# Designing a minibinder against a glutaredoxin domain-containing protein

This site on a glutaredoxin domain-containing protein posed a mixed chemical problem. Exposed hydrophobic side chains and loop backbone lay beside a cluster of acidic residues, so a binder had to cover greasy surface while satisfying nearby charges and hydrogen-bonding groups.

Target sequence: MKKVTIYALSTCLWCKKSKKYFEGKKIPFEAVDYDKQDDARQEEMMEEMRGAGCTGSFPFIKIGGACVQGYDPAEFEKLLGEK

Starting binder, 94 residues: SRRELLIELDKLIDELMALVKTGKKEDYKKAKKIRKKIMRILRKLGQERILLISNQLEKEKKQMKDPEDIEEFTDIYDEVIVNNIKRLARKNLQ

Predicted starting complex, target first:
């Protein structure tokens, strides 16, 4: 069971597509809208994204500790299939 | 000069939102210029948190082909950017 986390922008098209992907596959995920967080939380999220090695663009997606930069269903399937 | 930059930023976001409300196509070039000025000031102020949002807008616009979709999406992003800038201005200008 791998944890899925999405850092998103509330208006981001590719973020919406990513959420729909996991919803359609019935995979539980946590989504946090970066643009709706206060300054301190935004700073924490930005530092986390930098430390994970993904770029600072959205959506930022973590699957079991590995990050995926953007909407990439092939990479989602790969990481979700790994044990 | 930090205060002067914040005052200019506040004026620019008001001007941007006024242009966005009209929806006129001739205003898109003006809005683009205002967005560039806003970005320049945000960089001078070291506001990486807000620049992250603006950079995403540019990236998504490059992937869009329908001018009407680009227009609608840009207006929504402008509102998000403006709300974050207003929070910054209130915190720093008292």
């Amino acid at each position: 069971m791998k944890k899925v986390t999405i850092y998103a922008l509330s208006t981001c098209l590719w973020c919406k597509k990513s959420k729909k992907y996991f919803e359609g596959k019935k995979i539980p995920f946590e989504a946090v809208d970066y643009d709706k967080q206060d300054d301190a939380r935004q700073e924490e999220m930005m530092e986390e994204m930098r430390g994970a090695g993904c770029t600072g663009s959205f959506p930022f997606i973590k699957i079991g500790g590995a990050c995926v930069q953007g909407y990439d269903p092939a990479e989602f399937e790969k990481l979700l299939g790994e044990k | 000069s930090r205060r002067e930059l914040l005052i200019e930023l506040d004026k620019l976001i008001d001007e941007l939102m006024a242009l966005v409300k009209t929806g006129k196509k001739e205003d898109y070039k003006k809005a683009k210029k205002i967005r560039k000025k806003i970005m320049r000031i945000l960089r001078k102020l070291g506001q990486e948190r807000i620049l992250l949002i603006s950079n995403q807008l540019e990236k998504e616009k490059k992937q869009m082909k329908d001018p009407e979709d680009i227009e609608e999406f840009t207006d929504i992003y402008d509102e998000v950017i403006v709300n974050n800038i207003k929070r910054l201005a209130r915190k720093n200008l008292q």

The binder met the site with helices 3 and 4. All mutations below were in the binder, and the residues named as its contact partners belong to the target. Structures and outcomes alike were predicted by a model and, though plausible, have not been checked by experiment.

1. The first variant was L57Y/I76K. Leu57, on helix 3, had no lasting target contact, while Ile76, on helix 4, rested against Thr11. Predicted binding was greatly improved, and both mutations were kept. Tyr57 still made no steady contact and Lys76 only grazed Thr11, but binder Arg49 gained a salt bridge to Glu43, and binder Glu60 reached Leu13 and the Trp14 backbone. The benefit may have been indirect, and neither mutation could be credited alone.

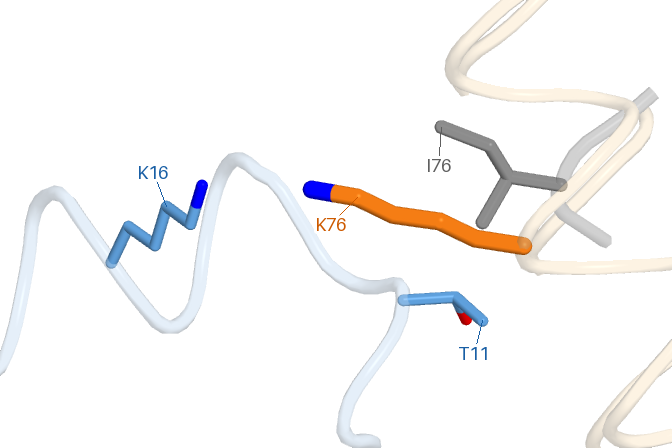
I76K beside target Thr11 and Lys16, with the old side chain gray, the new one orange and target residues blue. Dashes in these pictures mark polar contacts in a single prediction; a bond that most other predictions lack is treated as absent in the text.

2. R49Y/K59N/Q63V altered helix 3. Arg49 had formed salt bridges with target Asp39 and Glu43, hydrogen-bonded to Tyr34 and Gln42, and lain against Met46. Lys59 had bonded to the Gly56 backbone, and Gln63 had touched Trp14. The variant ranked far worse than the best design so far. It could not be placed reliably on the target, perhaps because tyrosine offered the acidic cluster no positive charge.

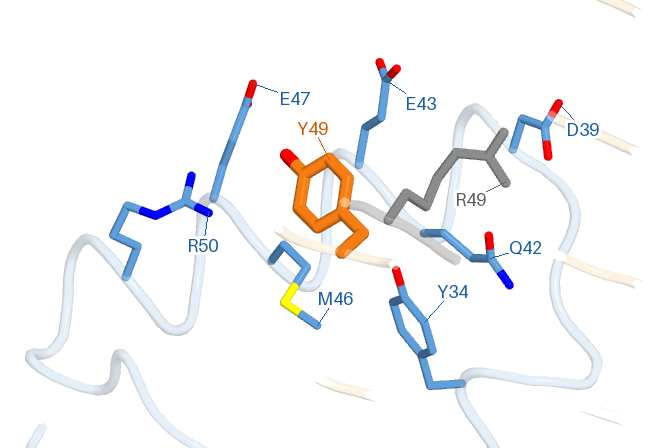
R49Y with target Tyr34, Asp39, Gln42, Glu43 and Met46.

3. R49K/K59Q/N84E replaced the arginine at the acidic cluster, the lysine bonded to Gly56, and helix 4's Asn84, which had hydrogen-bonded to Gln42 and the Asp35 backbone. Predicted binding was sharply reduced. Lys49 kept the salt bridge to Asp39 but not to Glu43, and the other new residues hardly reached the target. Losing hydrogen bonds while bringing a carboxylate near Asp35 probably added to the cost.

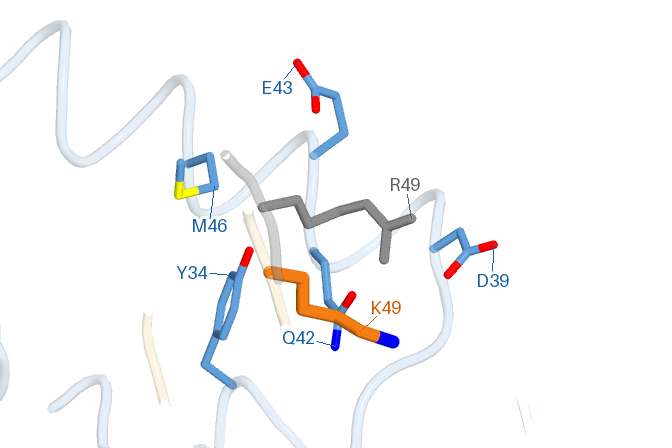
R49K with target Tyr34, Asp39, Gln42 and Glu43.

4. In I53Y/Q63Y/F73I, the outgoing Ile53 had contacted target Tyr34 and Asp35, Gln63 had met Trp14, and Phe73 had covered Thr11 and Leu13. This was a poorer predicted binder. Tyr53 traded Tyr34 for Leu9, Tyr63 stayed on Trp14, and Ile73 kept only Leu13. Binder Arg49 lost its backbone hydrogen bond to Tyr34 and some packing, suggesting that a bulky ring one turn away had disturbed it.

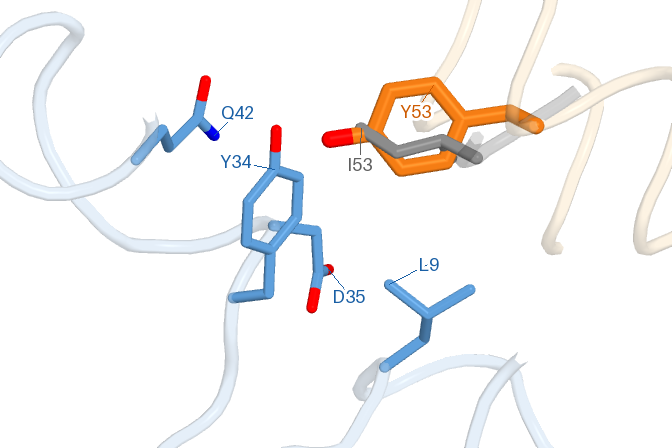
I53Y with target Leu9, Tyr34, Asp35 and Gln42.

5. R49Y/Q56L/E60K changed Arg49 at the acidic cluster and two helix 3 residues that bonded to target backbone: Gln56 at Phe58, and Glu60 at Leu13 and Trp14. The combination was predicted to destabilize the complex severely, and no dependable binding arrangement emerged. Backbone amides at the start of a helix often welcome a carboxylate, so Lys60 was plausibly a mismatch, although the other mutations also removed useful polar groups.

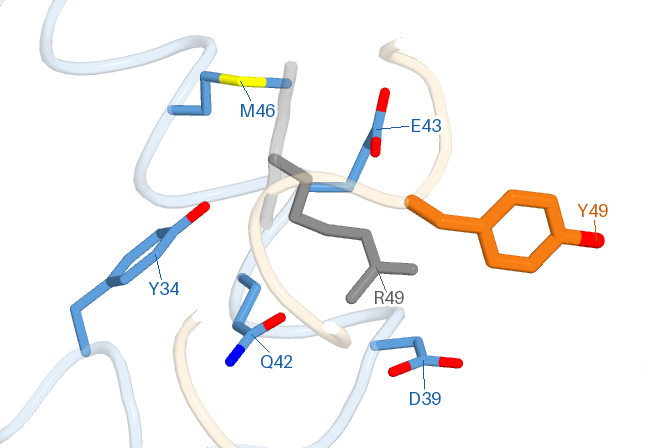
R49Y, laid onto the earlier design's pose, with target Tyr34, Asp39 and Glu43.

6. Y77R exchanged a helix 4 tyrosine that had only brushed target Thr11. It ranked far worse. Arg77 found no steady partner, binder Arg49 lost its bridge to Glu43, and binder Glu60 lost part of its hold on Leu13 and Trp14. The tyrosine's own contact did not explain so large an effect; its ring may have helped position the binding helices.

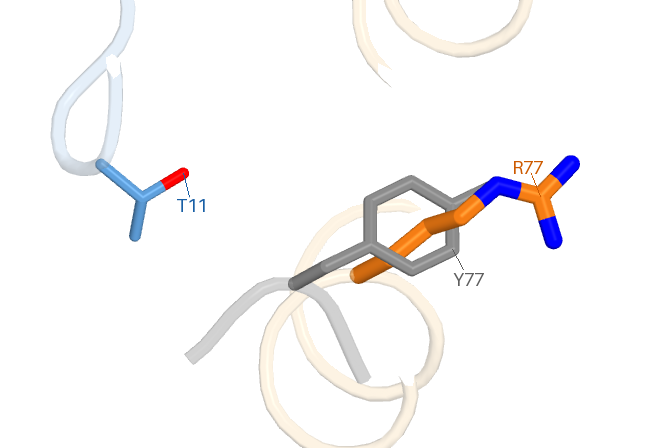
Y77R beside target Thr11.

7. E48R/R49K/E60D came next. Glu48, on helix 3, had touched target Met46 and paired with Arg50, while Arg49 had engaged the acidic cluster and Glu60 the Leu13 and Trp14 backbone. The set was expected to hurt. Lys49 held both salt bridges, but Arg48 faced the like charge of target Arg50, and Asp60 merely skimmed Cys12. Repulsion and an acid too short to reach the backbone were the likely causes.

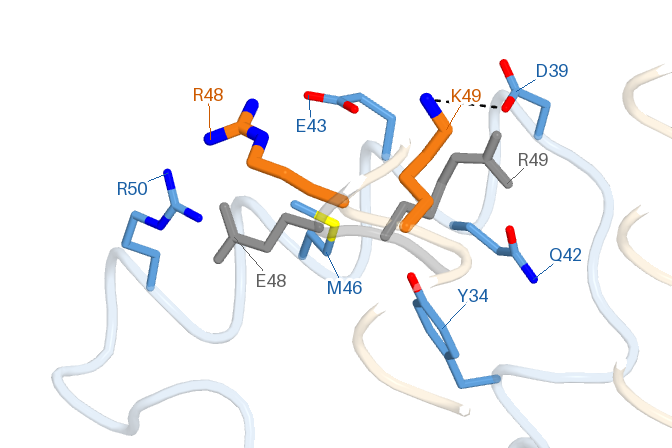
R49K and E48R with target Asp39, Glu43, Met46 and Arg50.

8. E48Y/E60W/R87N replaced Glu48, the partner of target Arg50, the backbone-bonding Glu60, and helix 4's Arg87, which had engaged Asp39 and the Gln37 backbone. The result was a much poorer predicted binder. Tyr48 scarcely met Met46, Asn87 had no stable contact, and Trp60 lay on Leu9 and Cys12 without the old hydrogen bonds. Aromatic bulk apparently could not repay the lost polar interactions.

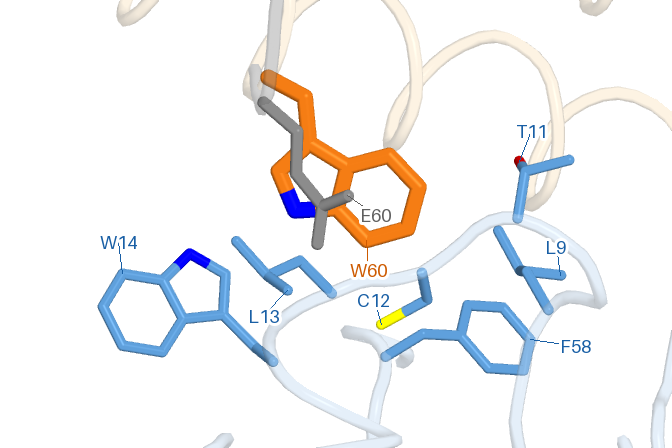
E60W with target Leu9, Cys12, Leu13 and Trp14.

9. N84Q added a methylene to the amide side chain at position 84, which had hydrogen-bonded to target Gln42 and the Asp35 backbone. Predicted binding was improved, and the mutation was carried forward. Gln84 kept both partners, while binder Lys91 gained a salt bridge to Asp39. The extra reach may have let helix 4 settle more comfortably against the acidic cluster.

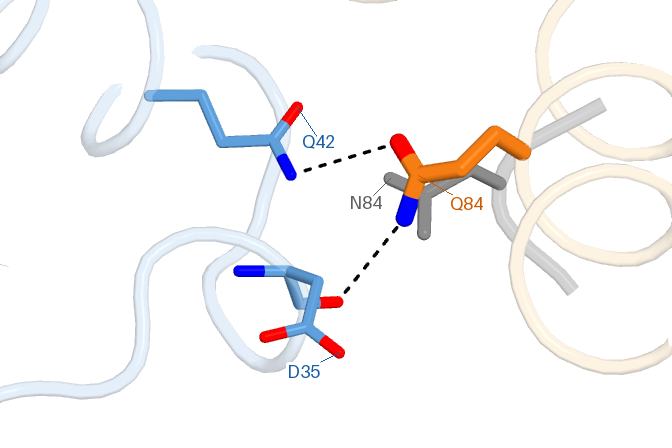
N84Q with target Asp35 and Gln42.

10. K86R swapped one basic residue for another at a helix 4 position with no regular target partner. Predicted binding was essentially unchanged, so Lys86 stayed. Arg86 also made no lasting contact, which probably explained the indifference, though binder Gln63 slipped off Trp14.

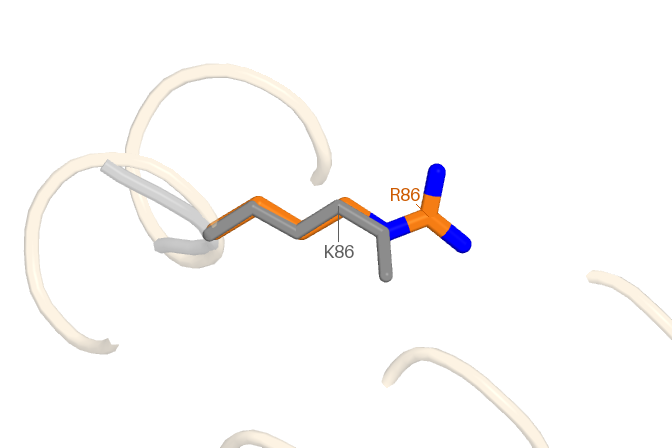
K86R, with no target residue near enough to draw.

11. K76Y removed a lysine that sat near the like charge of target Lys16. The variant ranked worse. Tyr76 leaned on Thr11, but binder Glu60 lost its bond to the Trp14 backbone and binder Phe73 left Leu13. Relieving an apparent repulsion seemingly mattered less than disturbing the neighboring contacts.

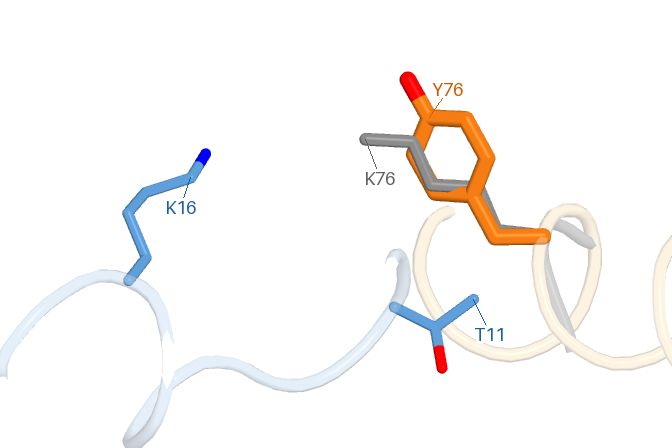
K76Y with target Thr11 and Lys16.

12. In S54N/F73L/Q84N, Ser54 on helix 3 had lacked a steady partner, Phe73 had touched target Leu13, and Gln84 had bonded to Asp35 and Gln42. Predicted binding was reduced. Asn84 kept those bonds, but neither Asn54 nor Leu73 held the target, and binder Glu60 lost Trp14. Undoing N84Q and shrinking the side chain at 73 could both have contributed.

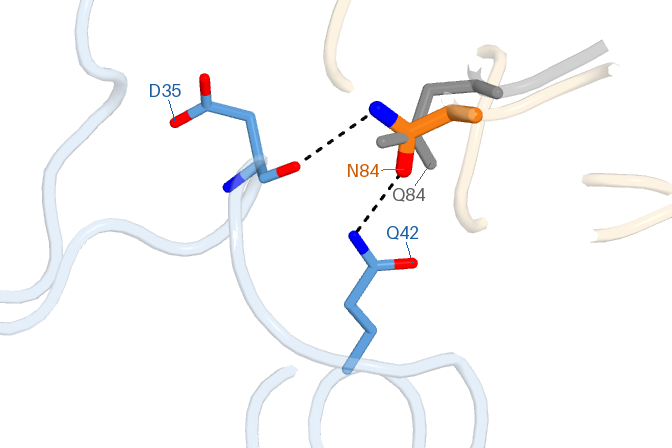
Q84N with target Asp35 and Gln42.

13. R49L/E60F put hydrophobic residues where Arg49 had paired with target Asp39 and Glu43 and where Glu60 had bonded to the Leu13 and Trp14 backbone. The pair was expected to hurt badly. The model found no convincing placement, presumably because neither side chain could supply the salt bridges or hydrogen bonds that had located helix 3.

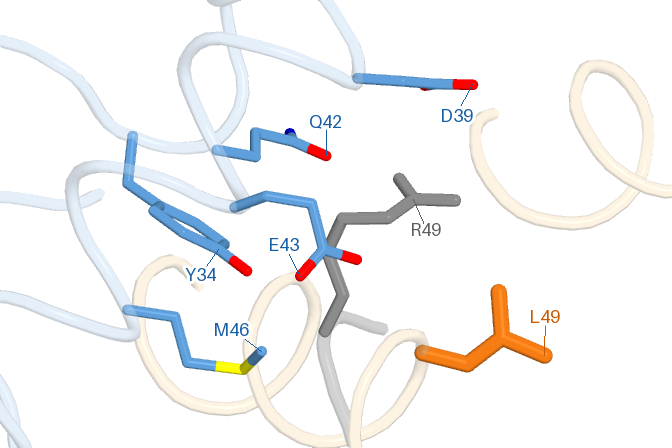
R49L, laid onto the earlier design's pose, with target Asp39, Glu43 and Met46.

14. G46R/S54A/K59R changed the loop residue Gly46 and helical Ser54, neither in steady target contact, and Lys59, which had bonded to the Gly56 backbone. It was predicted to stabilize the complex and became the best design so far. Arg46 and Ala54 stayed off the target, and Arg59 only grazed Ser57 and Phe58. Binder Tyr77, however, now nestled against Leu9 and Thr11 and hydrogen-bonded to the latter, while binder Arg49 gave up its bond to Gln42. A subtle repositioning seemed likely, with no single mutation identifiable as the cause.

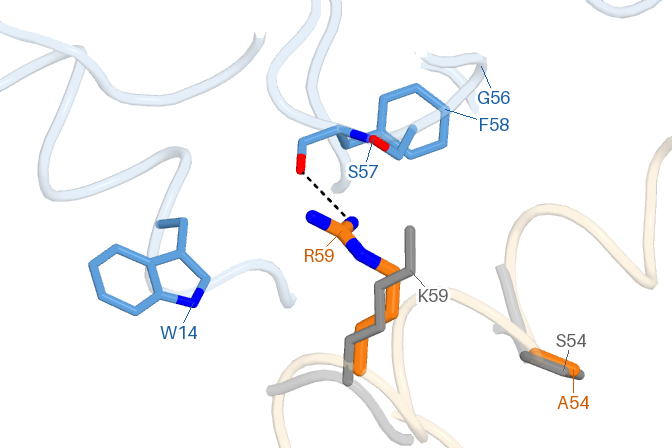
K59R and S54A with target Trp14, Gly56, Ser57 and Phe58.

15. R49T changed only the arginine that had spanned target Tyr34, Asp39, Gln42, Glu43 and Met46. Predicted binding was greatly reduced. Thr49 reached just Tyr34, and binder Tyr77 lost Leu9 and Thr11. This was the cleanest evidence for the importance of Arg49, whose length and charge probably let it pack against the target while pairing with both acids.

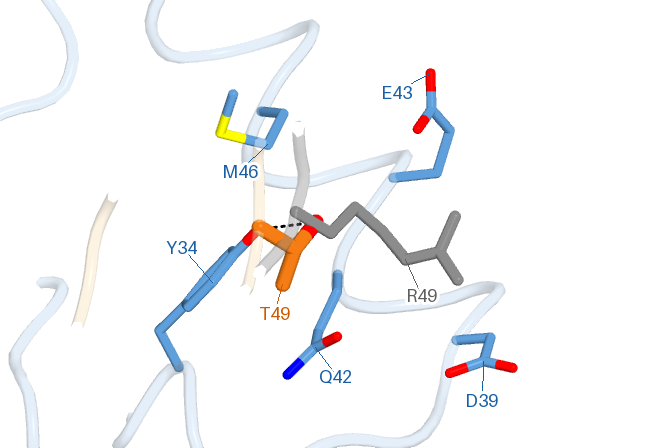
R49T with target Tyr34, Asp39, Gln42, Glu43 and Met46.

16. I50V/E71Q/Y77S combined changes at two positions lacking steady contacts, on helices 3 and 4, with removal of the ring lying on target Leu9 and Thr11. It ranked worse. Ser77 hardly reached Thr11, but binder Tyr57 picked up Leu9 and a hydrogen bond to Thr11. That second tyrosine may have partly covered for the first.

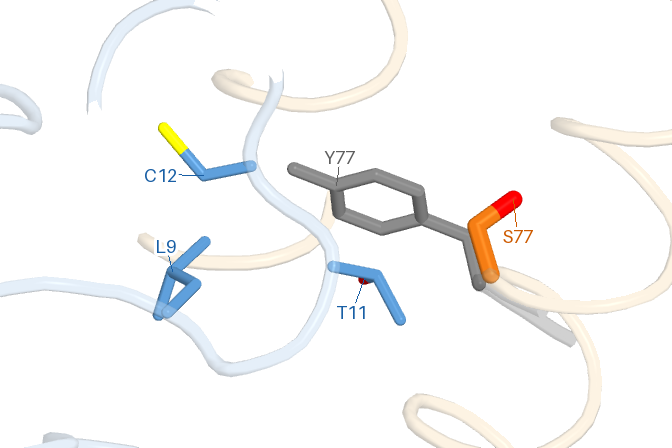
Y77S with target Leu9, Thr11 and Cys12.

17. F73L/Y77G/K91I altered helix 4, where Phe73 had met target Leu13, Tyr77 had met Leu9 and Thr11, and Lys91 had paired with Asp39. This was a far poorer predicted binder. Leu73 and Ile91 made only glancing contacts, and Gly77 none that lasted. Binder Tyr57 again bonded to Thr11, but probably could not offset losing two rings and a salt bridge. Glycine may also have loosened the helix.

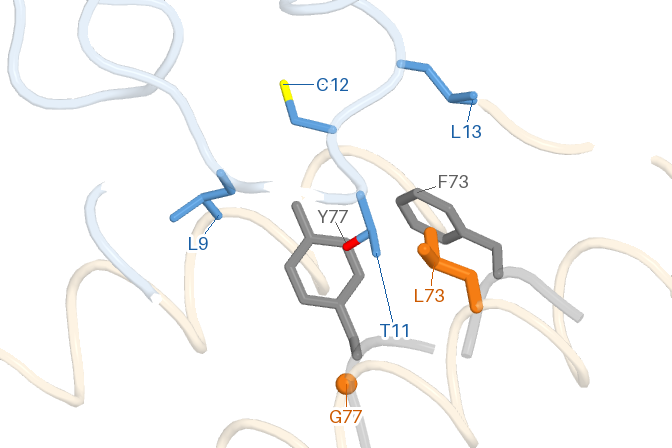
Y77G and F73L with target Leu9, Thr11, Cys12 and Leu13.

18. L52S/F73L/R87W replaced helix 3's Leu52, which had nestled among target Tyr34, Met46 and Phe58, along with Phe73 at Leu13 and Arg87 at Gln37, Asp38, Asp39 and Gln42. The variant ranked far worse and gave no trustworthy bound structure. Serine was probably too small and polar for the hydrophobic patch, and tryptophan could not form the Asp39 salt bridge, but the effects were inseparable.

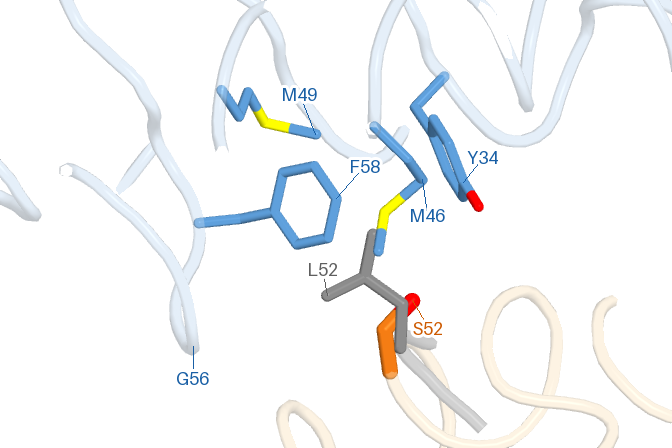
L52S with target Tyr34, Met46, Met49 and Phe58.

The best design overall was variant 14, carrying G46R/S54A/L57Y/K59R/I76K/N84Q. It ranked far better than the start, and its interface was predicted with confidence.

Final sequence: SRRELLIELDKLIDELMALVKTGKKEDYKKAKKIRKKIMRILRKLRQERILLIANQYEREKKQMKDPEDIEEFTDKYDEVIVNQIKRLARKNLQ

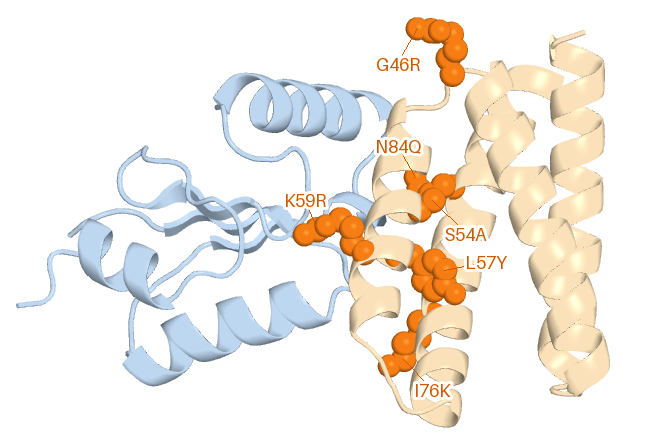
The final complex, with the target pale blue, the binder pale orange and side chains that differ from the start as orange spheres.

The predictions favored a binder that met the target's acidic cluster with long, positive side chains. Binder Arg49 had the strongest support, with Arg87 and Lys91 also pairing with Asp39. Glutamine was preferred to asparagine at binder position 84. Binder Glu48 complemented target Arg50, and binder Glu60 had the reach to bond to the Leu13 and Trp14 backbone, although neither was mutated alone.

Between these polar contacts, binder Leu52 and Ile53 supplied aliphatic packing around target Tyr34, and binder Gln56 bonded to the Phe58 backbone. The favored designs covered target Leu9, Thr11 and Leu13 with the aromatic rings of Phe73 and Tyr77, the latter supported by a single mutation. The predictions argued against shortening or neutralizing binder Arg49, placing positive charge opposite target Arg50, giving up backbone hydrogen bonds for hydrophobic bulk, putting tyrosine at binder position 76, or removing it from position 77.